# Substitutions in a minibinder against a tetratricopeptide repeat protein from Okeania

The starting design is a helical minibinder of 94 residues, modelled with its third and fourth helices against a tetratricopeptide repeat protein from Okeania.

Target sequence: MAKRLAAPGKVEQGKKLVIEGKINEAISLFKEAQEFLPEIDLDPDTETKETDPAVVAKRLAATGKVE

Starting design: SRYELVKLLKDFLKELETGKADYAIMYRFDNRAEELFSSPEAEKIIAKARAIGYAYYFRLSKALNTKDPKEKARNLRLARRELKDLRKLIKENQ

Predicted structure:
Amino acid sequence: MAKRLAAPGKVEQGKKLVIEGKINEAISLFKEAQEFLPEIDLDPDTETKETDPAVVAKRLAATGKVE
Amino acid sequence: SRYELVKLLKDFLKELETGKADYAIMYRFDNRAEELFSSPEAEKIIAKARAIGYAYYFRLSKALNTKDPKEKARNLRLARRELKDLRKLIKENQ
């Protein structure tokens, strides 16, 4: 129960790590969130659900750098 | 069974629609889901619904606890999307 409650927060933290350029750490958090909630949307700010940590990290790195 | 799966999801949606940031809703869902004997297909549907519910709880909790109007609006928008996704999941499996 507690691990499942923490999973969405780990996705948010992973997003911040991508913006900071810490890609491997972000992927690790995304994988941890998936372990707790296998179908969790790793990219909640888009209309398309995404469950591949590497795809999300690559997309966020590209998007966050164009801000 | 399919009937039991759909009832589980509909009961879950009804509790989430009360609009309370109440982790007891998640706890009840997890317990009820564990009691089902289900196929791999049903387990995937349950996993999708679980992820939706925990994300909804997270978003609603964030929205209720933030003072920043923009961040509050973002979290409420994301919460509403989770409910929309759960309704779609139920419709696809009826």

All structures and binding effects here are a model's plausible guesses, not measurements.

On binder helix 3, Y54, Y57 and F58 cover a helical stretch of the target from R4 to E12, while K44, A47, K48 and A51 lie against the target loop around E39. Helix 4 makes polar contacts with target E12 and the loop from P44 to K49, and helix 2 reaches target M1 and R4. Each design alters the best one so far, called the template.

## 1. K44V+I52Y+F58V

Binding of the K44V+I52Y+F58V variant is predicted to be severely impaired. In the template, binder K44 lies against target E39, I52 grazes target K49, and F58 covers target P8, G9 and E12. The variant cannot be placed reliably. Valine probably cannot cover the same surface as the ring, but no substitution is isolated.

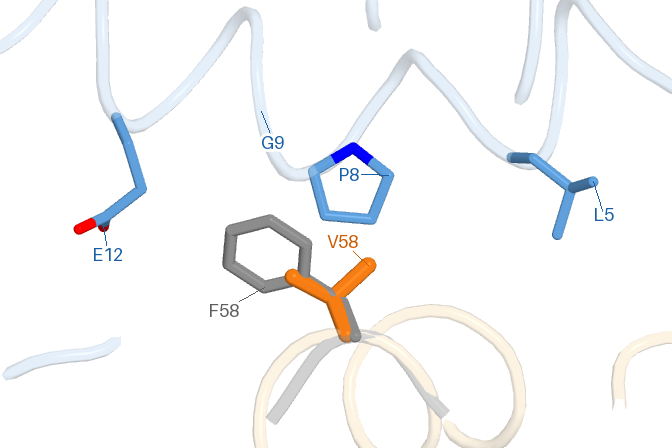
F58V, laid onto the template's pose, with the old side chain in gray, the new one in orange and target L5, P8, G9 and E12 in blue. Each close-up shows one of several predicted models, with close polar atoms joined by dashes; the discussion ignores those that don't recur across predictions.

## 2. K48H+Y54L+F58K

Placed in the template, K48H+Y54L+F58K shifts predicted binding very unfavorably. It replaces the lysine beside target E39, the ring against target R4, L5 and L37, and the ring over target P8. No dependable arrangement emerges. Lost aromatic surface is a plausible cause, though the effects cannot be separated.

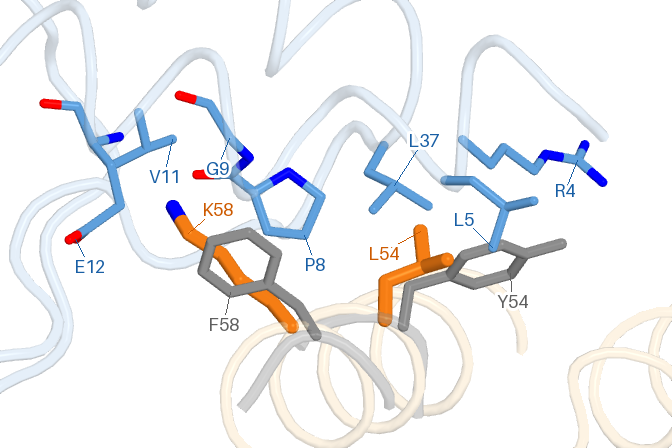
Y54L and F58K, laid onto the template's pose near target R4, L5, P8, G9, E12 and L37.

## 3. Y27W+D30N+R81W

Once Y27W+D30N+R81W is made, the modelled interaction is badly undermined. Binder Y27 and D30 originally touch target M1, D30 pairs with target R4, and R81 hydrogen-bonds to the backbone of target P44 and T46. Asparagine lacks the charge for a salt bridge, and the tryptophans add bulk. With the variant's position uncertain, any of these could be responsible.

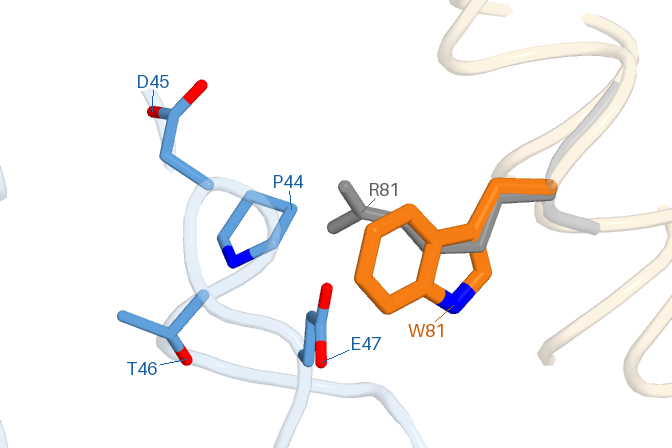
R81W, laid onto the template's pose beside target P44, D45, T46 and E47.

## 4. E82N

E82N is predicted to render the binder stickier toward the target. Binder E82 forms a salt bridge with target K49, whereas N82 has no lasting contact. Binder D85 also loses its bridge to K49, and A51 trades target I40 for L37. These contacts do not explain the gain, but suggest that pairing with K49 is dispensable. This design becomes the template.

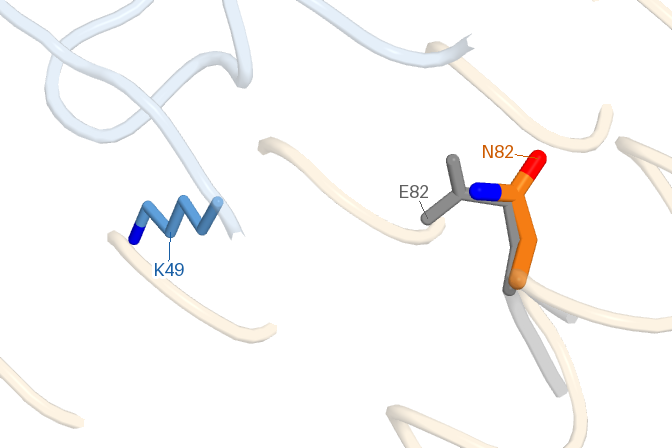
E82N beside target K49.

## 5. R50Y+A51N+F58Y

Predicted binding strength for R50Y+A51N+F58Y is far lower than for the template. The binder sits differently. Y50 keeps the arginine's contacts with target R4 and L37 and adds L5. N51 trades target E39 for I40 and hydrogen-bonds to the P38 backbone. Y58 leaves the target's P8 patch for P44 and D45, hydrogen-bonding to the latter. The new contacts apparently fail to compensate for the displacement.

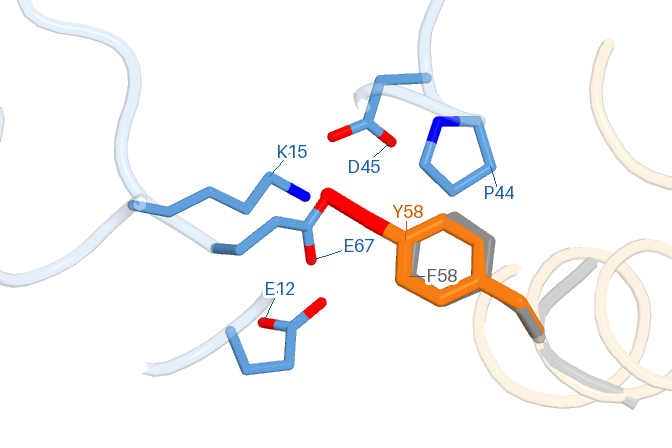
F58Y, with the old binder laid onto the new pose, near target E12, K15, P44 and D45.

## 6. A55M

Here A55M keeps predicted binding about steady. Binder A55 only brushes target P8, while methionine rests against P8 and I40. There seems to be room for a longer nonpolar side chain, but no clear reward for filling it. The template is retained.

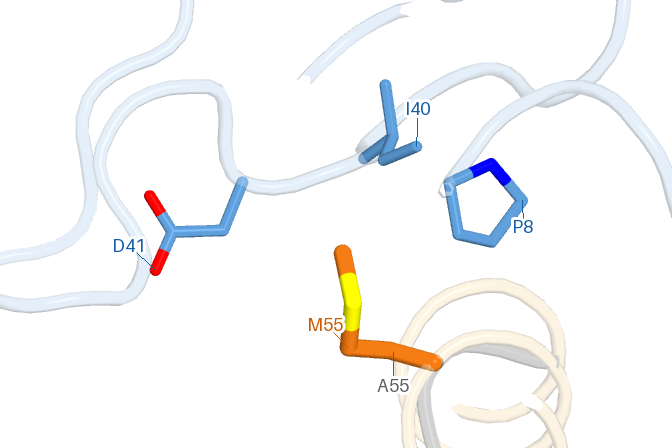
A55M near target P8, I40 and D41.

## 7. Y54Q

Binding of the Y54Q variant is computed to be greatly impaired. Binder Y54 lies against target R4, L5 and L37, and with glutamine the model finds no reliable placement. A broad ring suits two leucines and the aliphatic stem of an arginine, which a flexible amide probably covers poorly. This single substitution marks Y54 as a likely anchor.

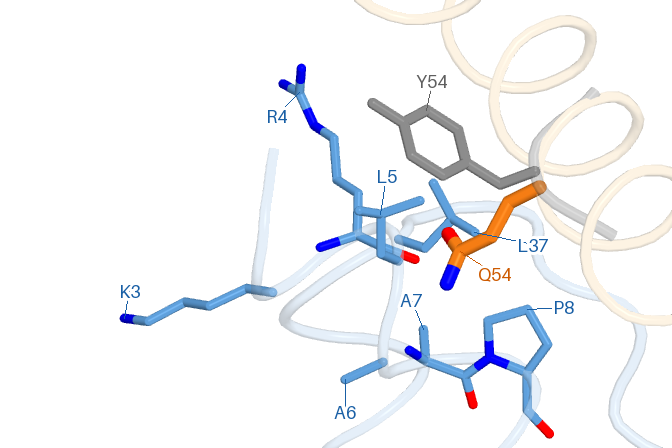
Y54Q, laid onto the template's pose near target R4, L5, P8 and L37.

## 8. D30Q+L78R+R81W

Introducing D30Q+L78R+R81W shifts expected binding sharply for the worse. It removes the charge paired with target R4, puts arginine where leucine skims target P44 and D45, and replaces the arginine bonded to that loop's backbone. The complex is too uncertain to interpret. As in design 3, positions 30 and 81 change together, so neither can be singled out.

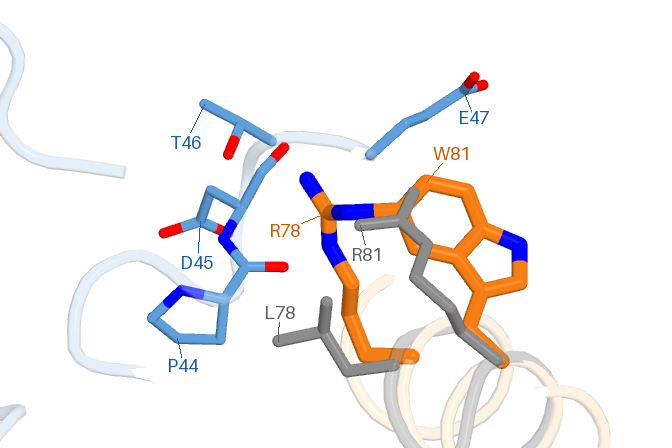
L78R and R81W, laid onto the template's pose beside target P44, D45, T46 and E47.

## 9. R59M

Once R59M is made, the predicted interaction is much weakened. Binder R59 forms a salt bridge with target E12, which methionine scarcely reaches. Binder R74 loses its own bridge to E12, while K62 gains one. The lysine appears to be a poor replacement, suggesting that the arrangement of positive charges around this glutamate matters.

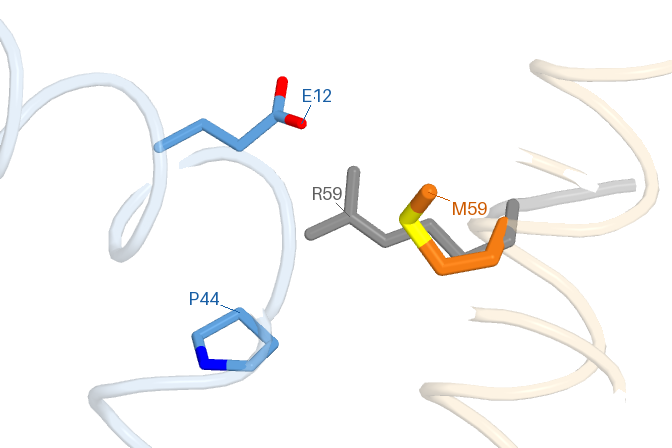
R59M near target E12 and P44.

## 10. R81H

R81H renders the binder less sticky toward the target in the prediction. Arginine's hydrogen bonds to the backbone of target P44 and T46 give way to one between histidine and target E47, and binder K84 also pairs with E47. Histidine is shorter and mostly neutral, so it may serve this acidic loop less well. The template stands.

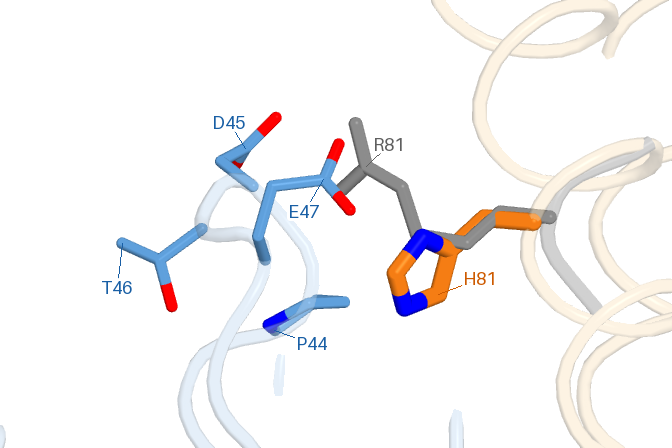
R81H beside target P44, D45, T46 and E47.

## 11. R50Y

Computed binding strength for R50Y is far below that of the template. Binder R50 touches target R4 and L37, despite sharing the charge of R4. Tyrosine removes that repulsion and adds target L5, yet the binder shifts position, perhaps because the rigid ring does not fit the original arrangement. R50Y alone could therefore account for the loss in design 5.

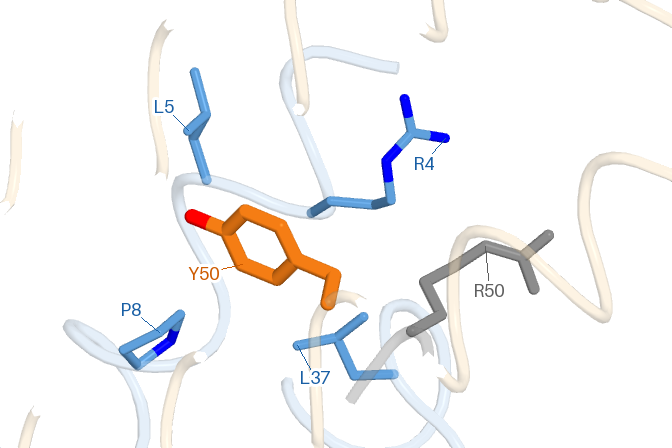
R50Y near target R4, L5, P8 and L37.

## 12. D30I+R50N+L78V

Here D30I+R50N+L78V lowers predicted binding steeply. The binder gives up the aspartate paired with target R4 and the long side chain against R4 and L37, and the residue near target P44 shrinks. No trustworthy complex results. Disruption around R4 may contribute, but the substitutions cannot be weighed individually.

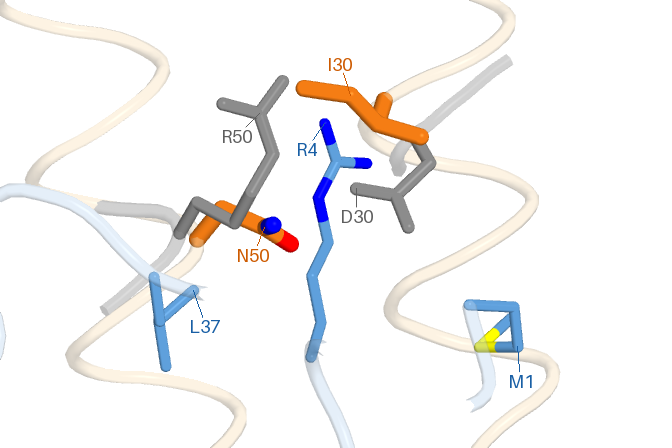
R50N and D30I, laid onto the template's pose near target M1, R4 and L37.

## 13. K44H+A47M+R74K

Binding of the K44H+A47M+R74K variant is expected to be heavily impaired. In the template, binder K44 and, more lightly, A47 touch the target loop at E39, while R74 bridges target E12 and D45. The variant has no well-defined placement. Lysine may be unable to span both acids as arginine does, although crowding by methionine is also possible.

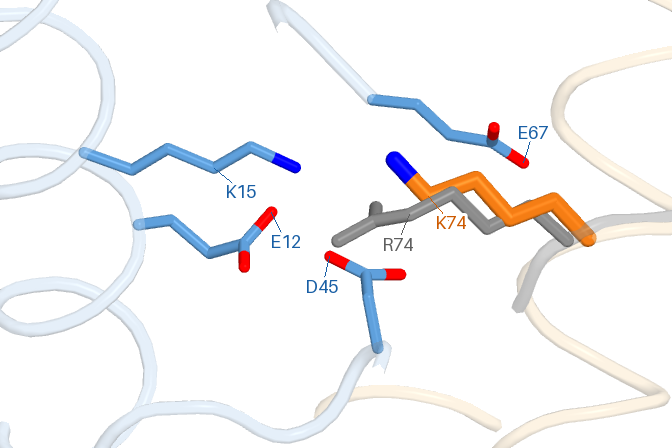
R74K, laid onto the template's pose near target E12, K15, D45 and E67.

## 14. K44R+F58Y+R81K

Placed in the template, K44R+F58Y+R81K shifts predicted binding favorably. R44 gives up the contact with target E39, and Y58 covers target P8, G9 and E12 as phenylalanine did. K81 exchanges the backbone hydrogen bonds for a salt bridge with target D41 and contact with E47. That charge pair is a plausible source of the gain, but none of the substitutions is tested alone. All three are carried into the new template.

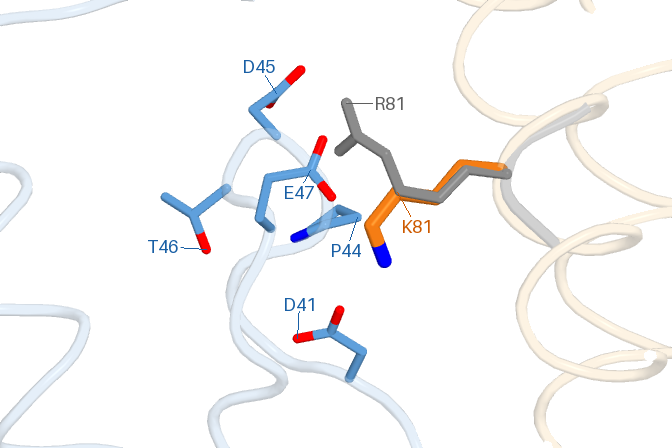
R81K near target D41, P44, D45, T46 and E47.

## 15. L78K

Once L78K is made, the computed interaction is seriously undermined. Binder L78 lightly touches target P44 and D45, whereas lysine forms a salt bridge with D45. Meanwhile, binder R74 loses its bridges to both D45 and E12. The lysine seems to displace a more useful partner, and added contacts from binder A47, A51 and K81 do not offset the loss.

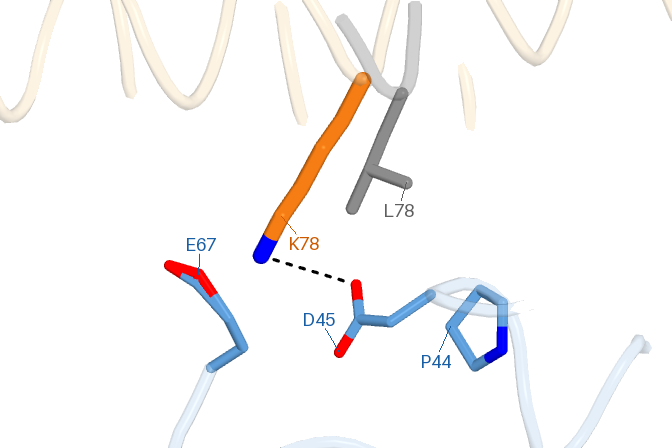
L78K near target P44, D45 and E67.

## 16. Y58H

Y58H is modelled as making the binder much less sticky toward the target. Tyrosine covers target P8, G9 and E12, but histidine retains only P8. Glycine leaves a flat, exposed patch on a helix, which probably suits a six-membered ring better than the smaller, more polar imidazole.

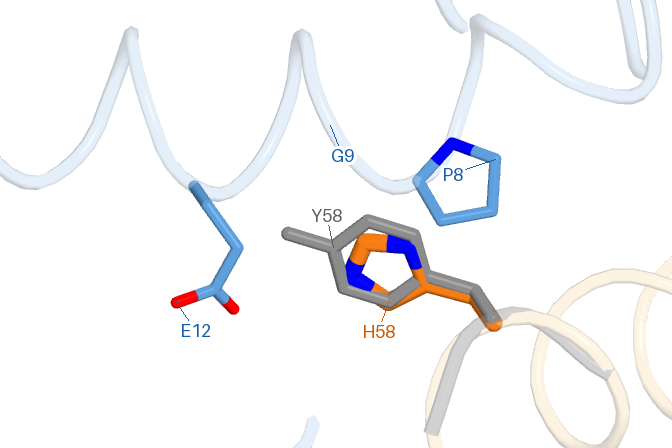
Y58H beside target P8, G9 and E12.

## 17. Y58R+K81R+R87K

Predicted binding strength for Y58R+K81R+R87K falls far short of the template's, and the binder cannot be positioned with confidence. The ring over target P8 and G9 is gone, as is the lysine paired with target D41. Arginine at 81 was accommodated in earlier templates and binder R87 has no stable target contact, so Y58R is the likeliest cause, though it is not isolated.

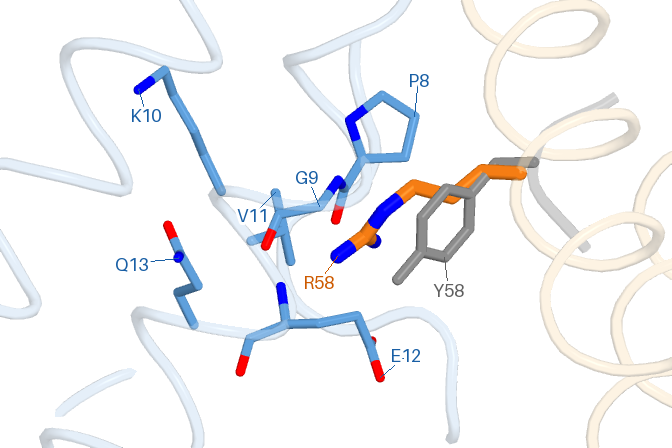
Y58R, laid onto the template's pose near target P8, G9 and E12.

## The final design and what the target favors

The best design overall is design 14, which carries K44R+F58Y+R81K+E82N. It is predicted to bind better than the starting design, and its interface is modelled with confidence.

Final design: SRYELVKLLKDFLKELETGKADYAIMYRFDNRAEELFSSPEAERIIAKARAIGYAYYYRLSKALNTKDPKEKARNLRLARKNLKDLRKLIKENQ

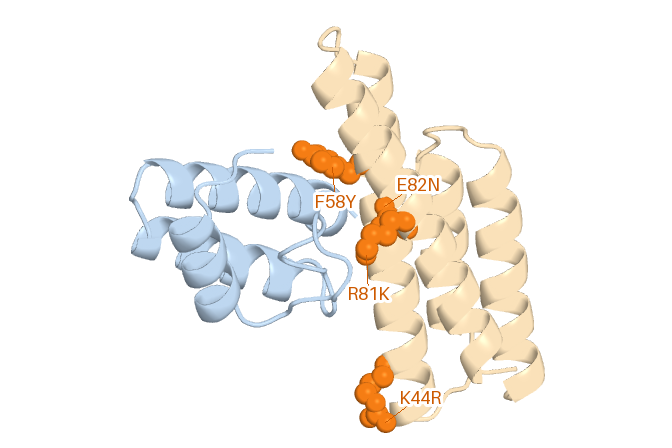
The whole final complex, with the target in pale blue, the binder in pale orange and side chains that differ from the start as orange spheres.

The predictions favor an aromatic center on binder helix 3: tyrosine at 54 against target R4, L5 and L37, and phenylalanine or tyrosine at 58 over target P8, G9 and E12. Binder Y23 and Y57 also cover L5, though neither is varied here.

Beside this center, the predictions favor long, positively charged side chains facing the target's acids. Binder R59 pairs with E12, R74 with E12 and D45, R77 with D45, and K81 with D41. At position 81, arginine also serves, while histidine fares less well. Near target R4, binder R50 is preferred to tyrosine despite its charge. Binder D30 pairs with R4, although its contribution is never isolated.

Salt bridges to target K49 appear unnecessary, and extra bulk at binder position 55 brings no clear benefit. The predictions argue against replacing the rings at 54 and 58 with smaller polar groups, removing the charge at 59, introducing contacts that shift the whole binder, or adding a charge at 78 that competes with R74.